# Side-chain recognition between a minibinder and a lysidine synthetase domain protein

The target was a lysidine-tRNA(Ile) synthetase C-terminal domain-containing protein from Gammaproteobacteria, possibly represented here by a single domain.

Target sequence: MWRLADGELHRAAGRVWWLSGIWLQPVDGRLQWLDPQKPLLLPGNGQVSFPGPVPTGSLHIRYRQGGEIMHLAGRGHRDLKRLLNESGLPGFVRGRLPLLYQDDRLLAVANLPALATNPRVAGHCNGCHQPAIKV

Starting minibinder, 82 residues: QEEEDENEEDYSVEIEYNVLDEDEENGEYDFEIIVRARRRGRPEVALTMLGRSKALAEAYLAFLAGYTPSQIYNKIARLLAQ

The site centred on a target strand running from R15 to L19, flanked by W2 and L4 on one side and I22, W23 and F92 on the other. The binder paired its third strand with this strand through backbone hydrogen bonds. All structures and outcomes described here were computed, and none came from an experiment. Each variant was compared with its parent, the best design up to that point.

## K75->W and I76->W

Both substitutions lay in the binder's second helix, where K75 rested against target W2 and I76 grazed target W2 and V16. Once the two tryptophans were in the sequence, predicted affinity was lower. No reliable pose emerged, so crowding by adjacent indole rings was only a possible explanation. The starting design remained the parent.

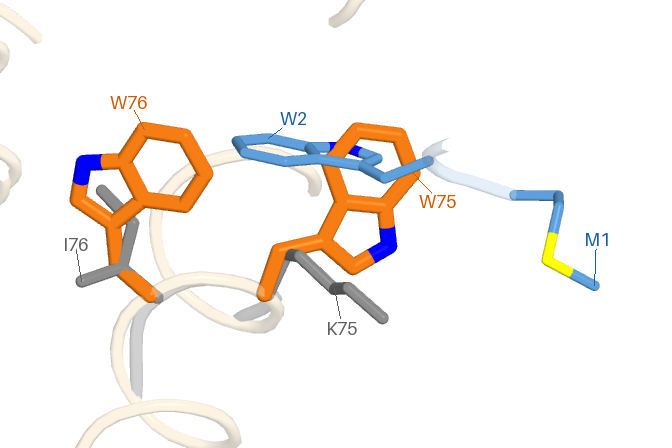
K75->W and I76->W are laid onto the parent's pose beside target M1 and W2, with old side chains gray, new ones orange and target residues blue. Only one of the repeated predictions is pictured each time, with dashes for its possible hydrogen bonds; the description keeps to bonds found in a majority of the models.

## D21->Y

In the binder's first strand, D21 formed a hydrogen bond with target N126. The D21->Y variant was predicted to bind far better. The tyrosine lay against target G46 and Q47, while binder A46 gained contact with target R15 and the backbone of binder L79 bonded to target R11. The ring probably covered more surface than aspartate and avoided the cost of stripping water from a charge. This variant became the parent.

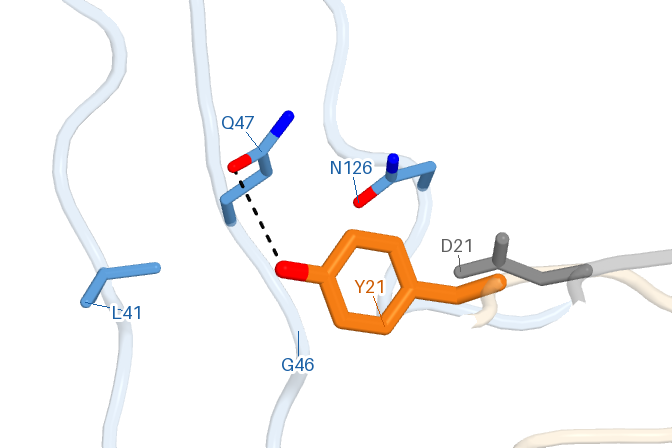
D21->Y is shown with target L41, G46, Q47 and N126.

## L50->F, Y60->L and Y67->E

Binder L50, in the third strand, sat among target W17, L19, W23 and F92. Binder Y60, in the first helix, touched target L4 and hydrogen-bonded to target W18, and the binder's loop residue Y67 met target W2. Together the substitutions greatly impaired predicted binding, and the variant could not be placed reliably. Phenylalanine may have overfilled the leucine's pocket, although two aromatic side chains were removed at the same time. The parent was retained.

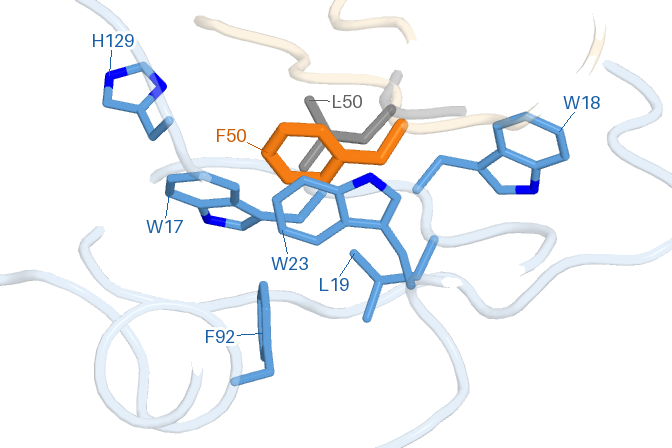
L50->F is shown with target W17, W18, L19, W23, F92 and H129.

## A46->G, L50->Y and L80->K

This variant changed the same leucine along with two other binder residues. A46, in the third strand, touched target R15 and paired with the backbone of target V16, and L80, in the second helix, leaned on both. The prediction was a steep fall in binding, with no dependable pose. Glycine could have loosened the strand, and tyrosine and lysine could have brought polar groups into nonpolar surroundings. None was kept.

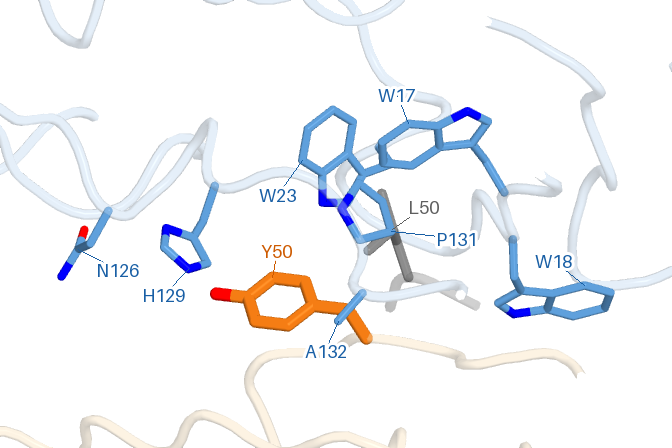
L50->Y is shown with target W17, W18, W23, N126, H129, P131 and A132.

## N26->Y, L50->W and F63->W

The binder's loop residue N26 only brushed target L41, L50 filled its hydrophobic pocket, and F63 in the first helix lay against target W2 and L4. With all three substitutions present, expected affinity was much lower, and the parent stayed. The pose was again uncertain. All three aromatic replacements for L50 had now accompanied large losses, suggesting a size or shape limit, though none was tested alone.

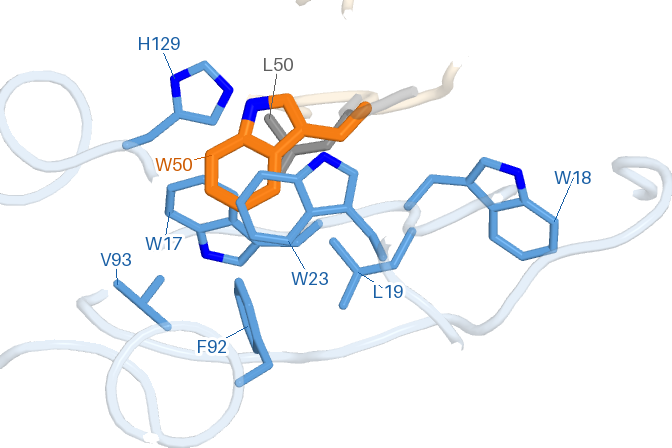
L50->W is shown with target W17, W18, L19, W23, F92, V93 and H129.

## F63->R

Here binder F63, the neighbour of target W2 and L4, was replaced by itself. The F63->R variant was predicted to bind worse. Arginine made only marginal contact with target L4 and none with target W2, so lost hydrophobic packing was the likely cost. The parent was unchanged.

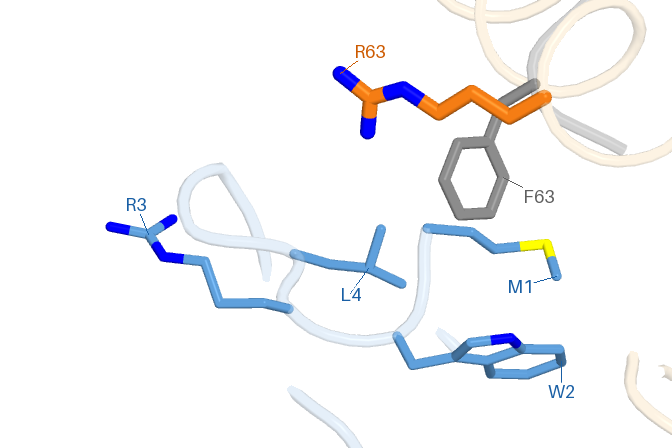
F63->R is shown with target M1, W2, R3 and L4.

## E28->K, A46->L and L80->F

Binder E28, in the second strand, skirted target G44 and G46, while binder A46 and L80 both met target R15 and V16. These substitutions severely impaired modelled binding and were discarded. No trustworthy pose was available to explain the result, but enlarging two side chains at the same patch may have obstructed strand pairing.

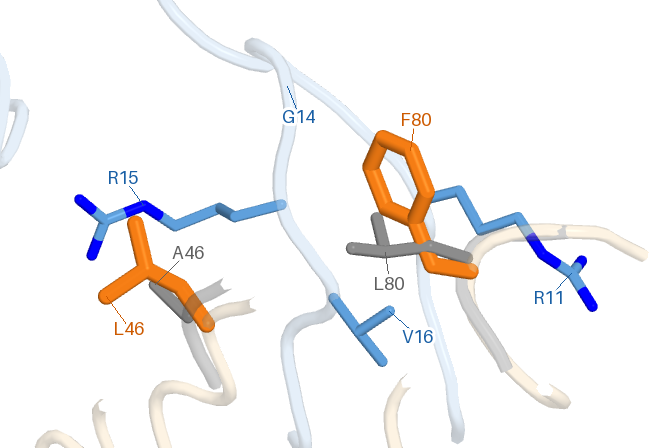
L80->F and A46->L are shown with target R11, G14, R15 and V16.

## M49->V

M49, in the binder's third strand, rested on target W18. For M49->V, predicted binding went down. Valine still reached that tryptophan, but packing was lost between binder Y60 and target W18 and between binder L47 and target W17. Binder R36 also came near the like-charged target R15. The shorter, branched side chain may have shifted its neighbours, and methionine was retained.

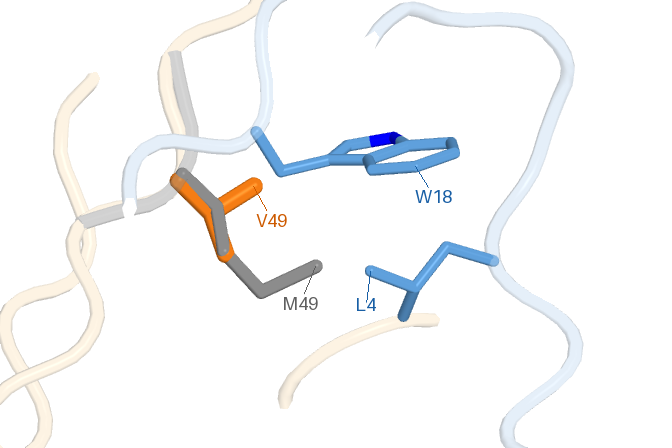
M49->V is shown with target L4 and W18.

## A46->T, R52->S and F63->R

Binder A46 adjoined target R15 and V16, the binder's loop residue R52 lay on target I22, and binder F63 covered target W2 and L4. Once these substitutions were made, computed affinity was higher.

Threonine preserved the alanine's contacts, and serine stayed against target I22 while adding a hydrogen bond to its backbone. Target W23 gained packing from binder L20 and a bond from the backbone of binder G51. The new arginine merely skimmed target M1 and R3. Since F63->R had been unfavourable alone, one or both of its companions probably supplied the gain. All three entered the new parent.

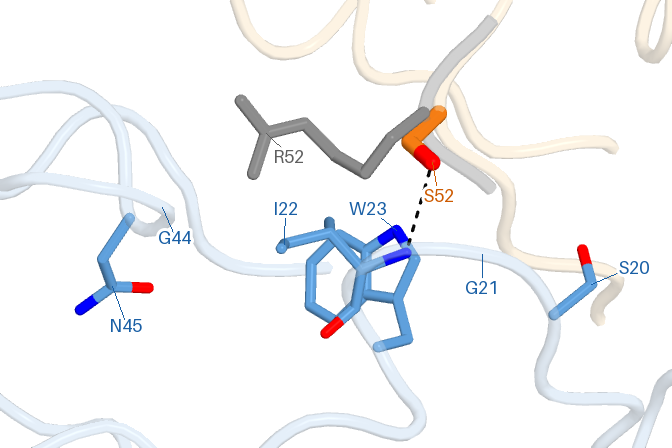
R52->S is shown with target S20, G21, I22, W23, G44 and N45.

## D30->S and I76->V

Binder D30, in the second strand, touched and hydrogen-bonded to target H129, whereas binder I76 was peripheral to target W2 and V16. The double variant was predicted to bind better and became the parent. Serine bonded to target W23, and valine remained marginal. Binder Y21 gained contact with target N126, and binder E28 bonded to the backbone of target G44, while contacts with target C128 and A132 were lost. The small hydroxyl may have let the sheet settle toward target W23, but the two substitutions were not separated.

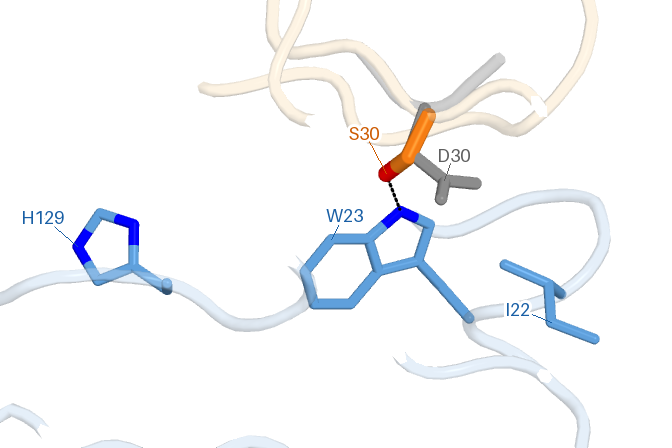
D30->S is shown with target I22, W23 and H129.

## Y60->L

In this parent, binder Y60 both lay against target W18 and hydrogen-bonded to it. Y60->L made little difference to predicted binding. Leucine scarcely reached target L4 and W18, but binder L56 now contacted that tryptophan and perhaps compensated. The parent kept its tyrosine.

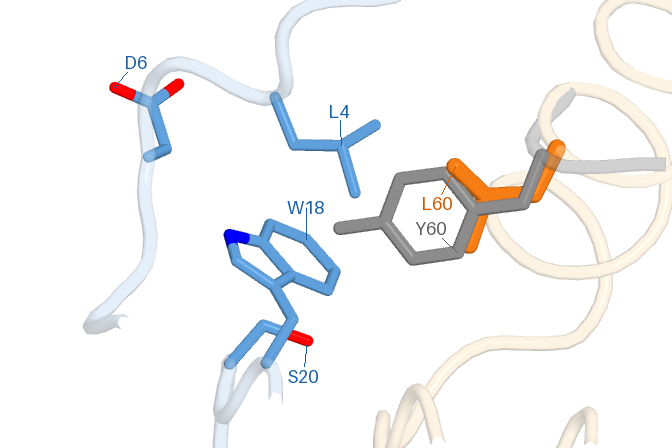
Y60->L is shown with target L4, D6, W18 and S20.

## L47->D and L80->Y

Binder L47, in the third strand, covered target V16 and W17, and binder L80 met target R15 and V16. The forecast for this pair was sharply weaker binding, and no pose could be assigned with confidence. Aspartate, charged and poorly suited to strands, was a plausible cause, as was the tyrosine's bulk. Neither was carried forward.

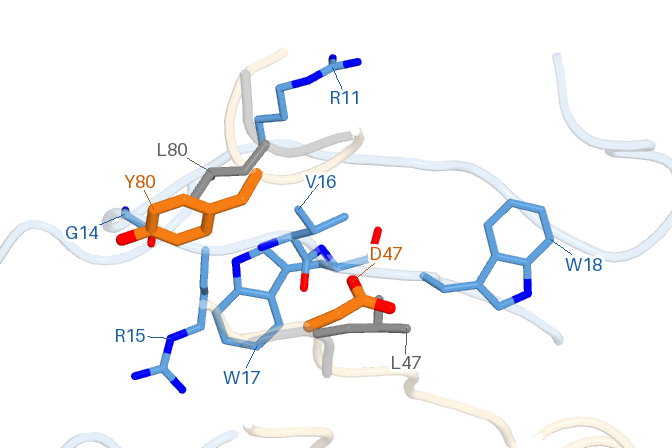
L47->D and L80->Y are laid onto the parent's pose beside target R11, G14, R15, V16, W17 and W18.

## T46->V, K75->Q and L80->Q

Binder T46 and L80 bordered target R15 and V16, and binder K75 lay along target W2. With these substitutions in place, predicted affinity was about unchanged. Valine reproduced the threonine's contacts. Binder Q75 touched target M1 and W2, and binder Q80 kept target V16 while bonding to target R11 through its backbone. Binder M49 and Y60 lost their packing against target W18. Similar shape at position 46 and the flexibility of glutamine probably accounted for the tolerance. The parent was not replaced.

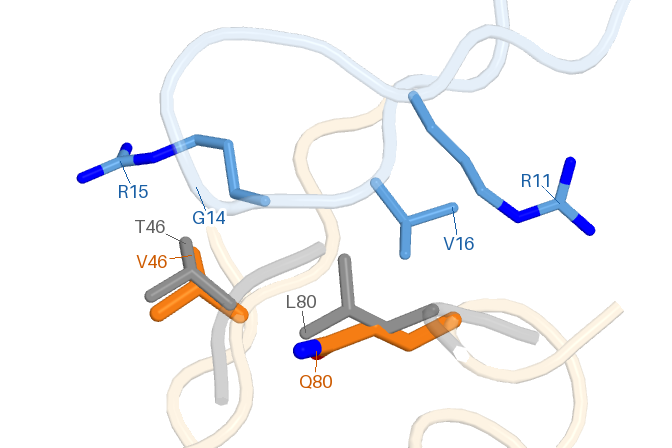
L80->Q and T46->V are shown with target R11, G14, R15 and V16.

## S52->V, K75->W and Q82->W

Binder S52 hydrogen-bonded to the backbone of target I22, binder K75 contacted target W2, and the binder's terminal Q82 bonded to target R11. The variant was predicted to bind far worse and was set aside. Valine touched target G21 and I22, and binder W75 spread over target M1, W2 and L4, but binder W82 hardly reached target R11. Both hydrogen bonds disappeared, as did the bond from binder G51 to target W23 and the contact of binder L50 with target F92. Extra nonpolar contact apparently could not repay these losses.

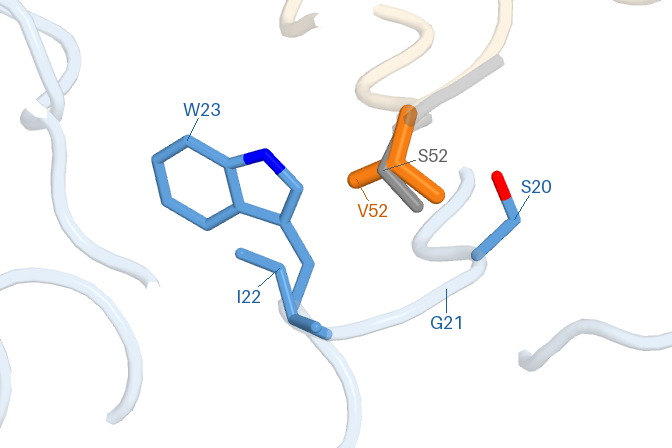
S52->V is shown with target S20, G21, I22 and W23.

## E28->L, G51->L and L80->W

Binder E28 bonded to the backbone of target G44, the backbone of binder G51 in the third strand bonded to target W23, and binder L80 touched target R15 and V16. The substitutions impaired predicted binding. Tryptophan reached across target R11, G14, R15 and V16, but the new leucines made only glancing contacts. Both hydrogen bonds were lost, along with that between binder Y60 and target W18, which may have outweighed the wider packing. The parent stood.

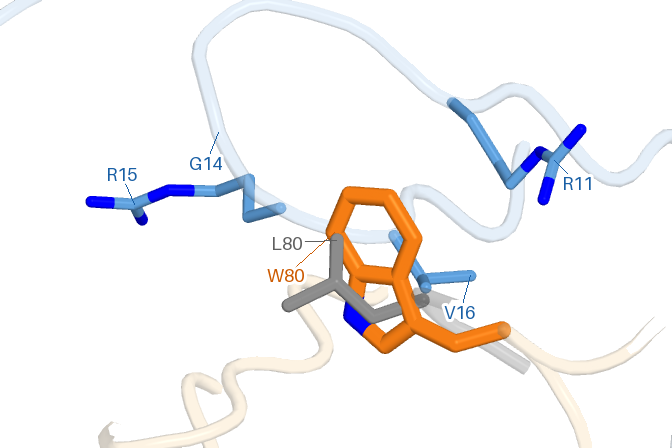
L80->W is shown with target R11, G14, R15 and V16.

## Y21->Q and S30->N

Binder Y21 lay against target G46 and N126, and binder S30 bonded to target W23. Here the prediction was a large drop in binding. Glutamine retained only target G46, asparagine lost the hydrogen bond and grazed target I22 and G127, and binder L50 lost contact with target W17. The amides seemed poor substitutes for a broad ring and a compact hydroxyl, though their separate costs were unknown. Both were rejected.

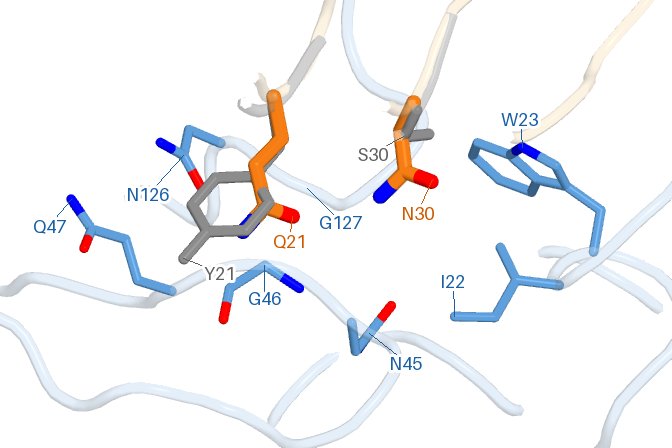
Y21->Q and S30->N are shown with target I22, W23, N45, G46, Q47, N126 and G127.

## What the target asked of a binder

The best design carried D21->Y, D30->S, A46->T, R52->S, F63->R and I76->V. It was predicted to bind far better than the start, with a confidently modelled interface.

Final sequence: QEEEDENEEDYSVEIEYNVLYEDEENGEYSFEIIVRARRRGRPEVTLTMLGSSKALAEAYLARLAGYTPSQIYNKVARLLAQ

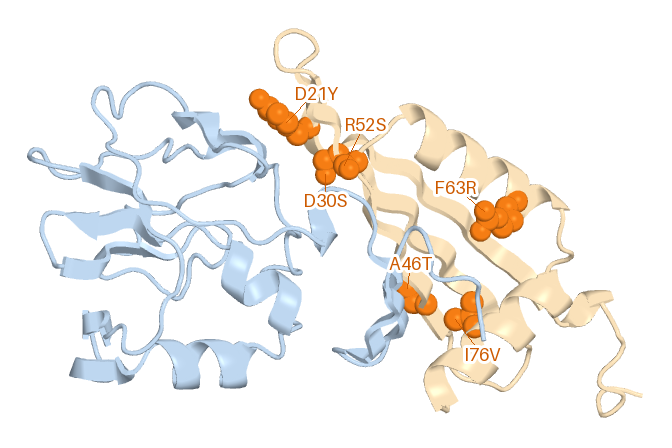
The final complex is shown with the target pale blue, the binder pale orange and side chains differing from the start as orange spheres.

The predictions favoured a binder strand paired with the backbone of target V16, W18 and S20. Along it they favoured a compact residue at 46, leucine at 47, methionine over valine at 49, and leucine at 50 in the pocket of target W17, L19, W23 and F92. Tyrosine at binder position 21 gave the clearest individual gain. Grouped substitutions supported small binder residues able to hydrogen-bond around target I22 and W23, namely S30, G51 and S52.

On the helical side, binder K75, L79 and L80 covered target W2, L9, R15 and V16. Glutamine at 75 and 80 was tolerated, as was leucine at 60. Phenylalanine outperformed arginine at 63 in the only isolated comparison, even though the best design carried arginine.

The predictions argued against aromatic residues at binder position 50, aspartate at 47, added bulk at 46, 51, 75 and 80, and trading peripheral hydrogen bonds for nonpolar surface. Each of these cautions rested on variants with several substitutions.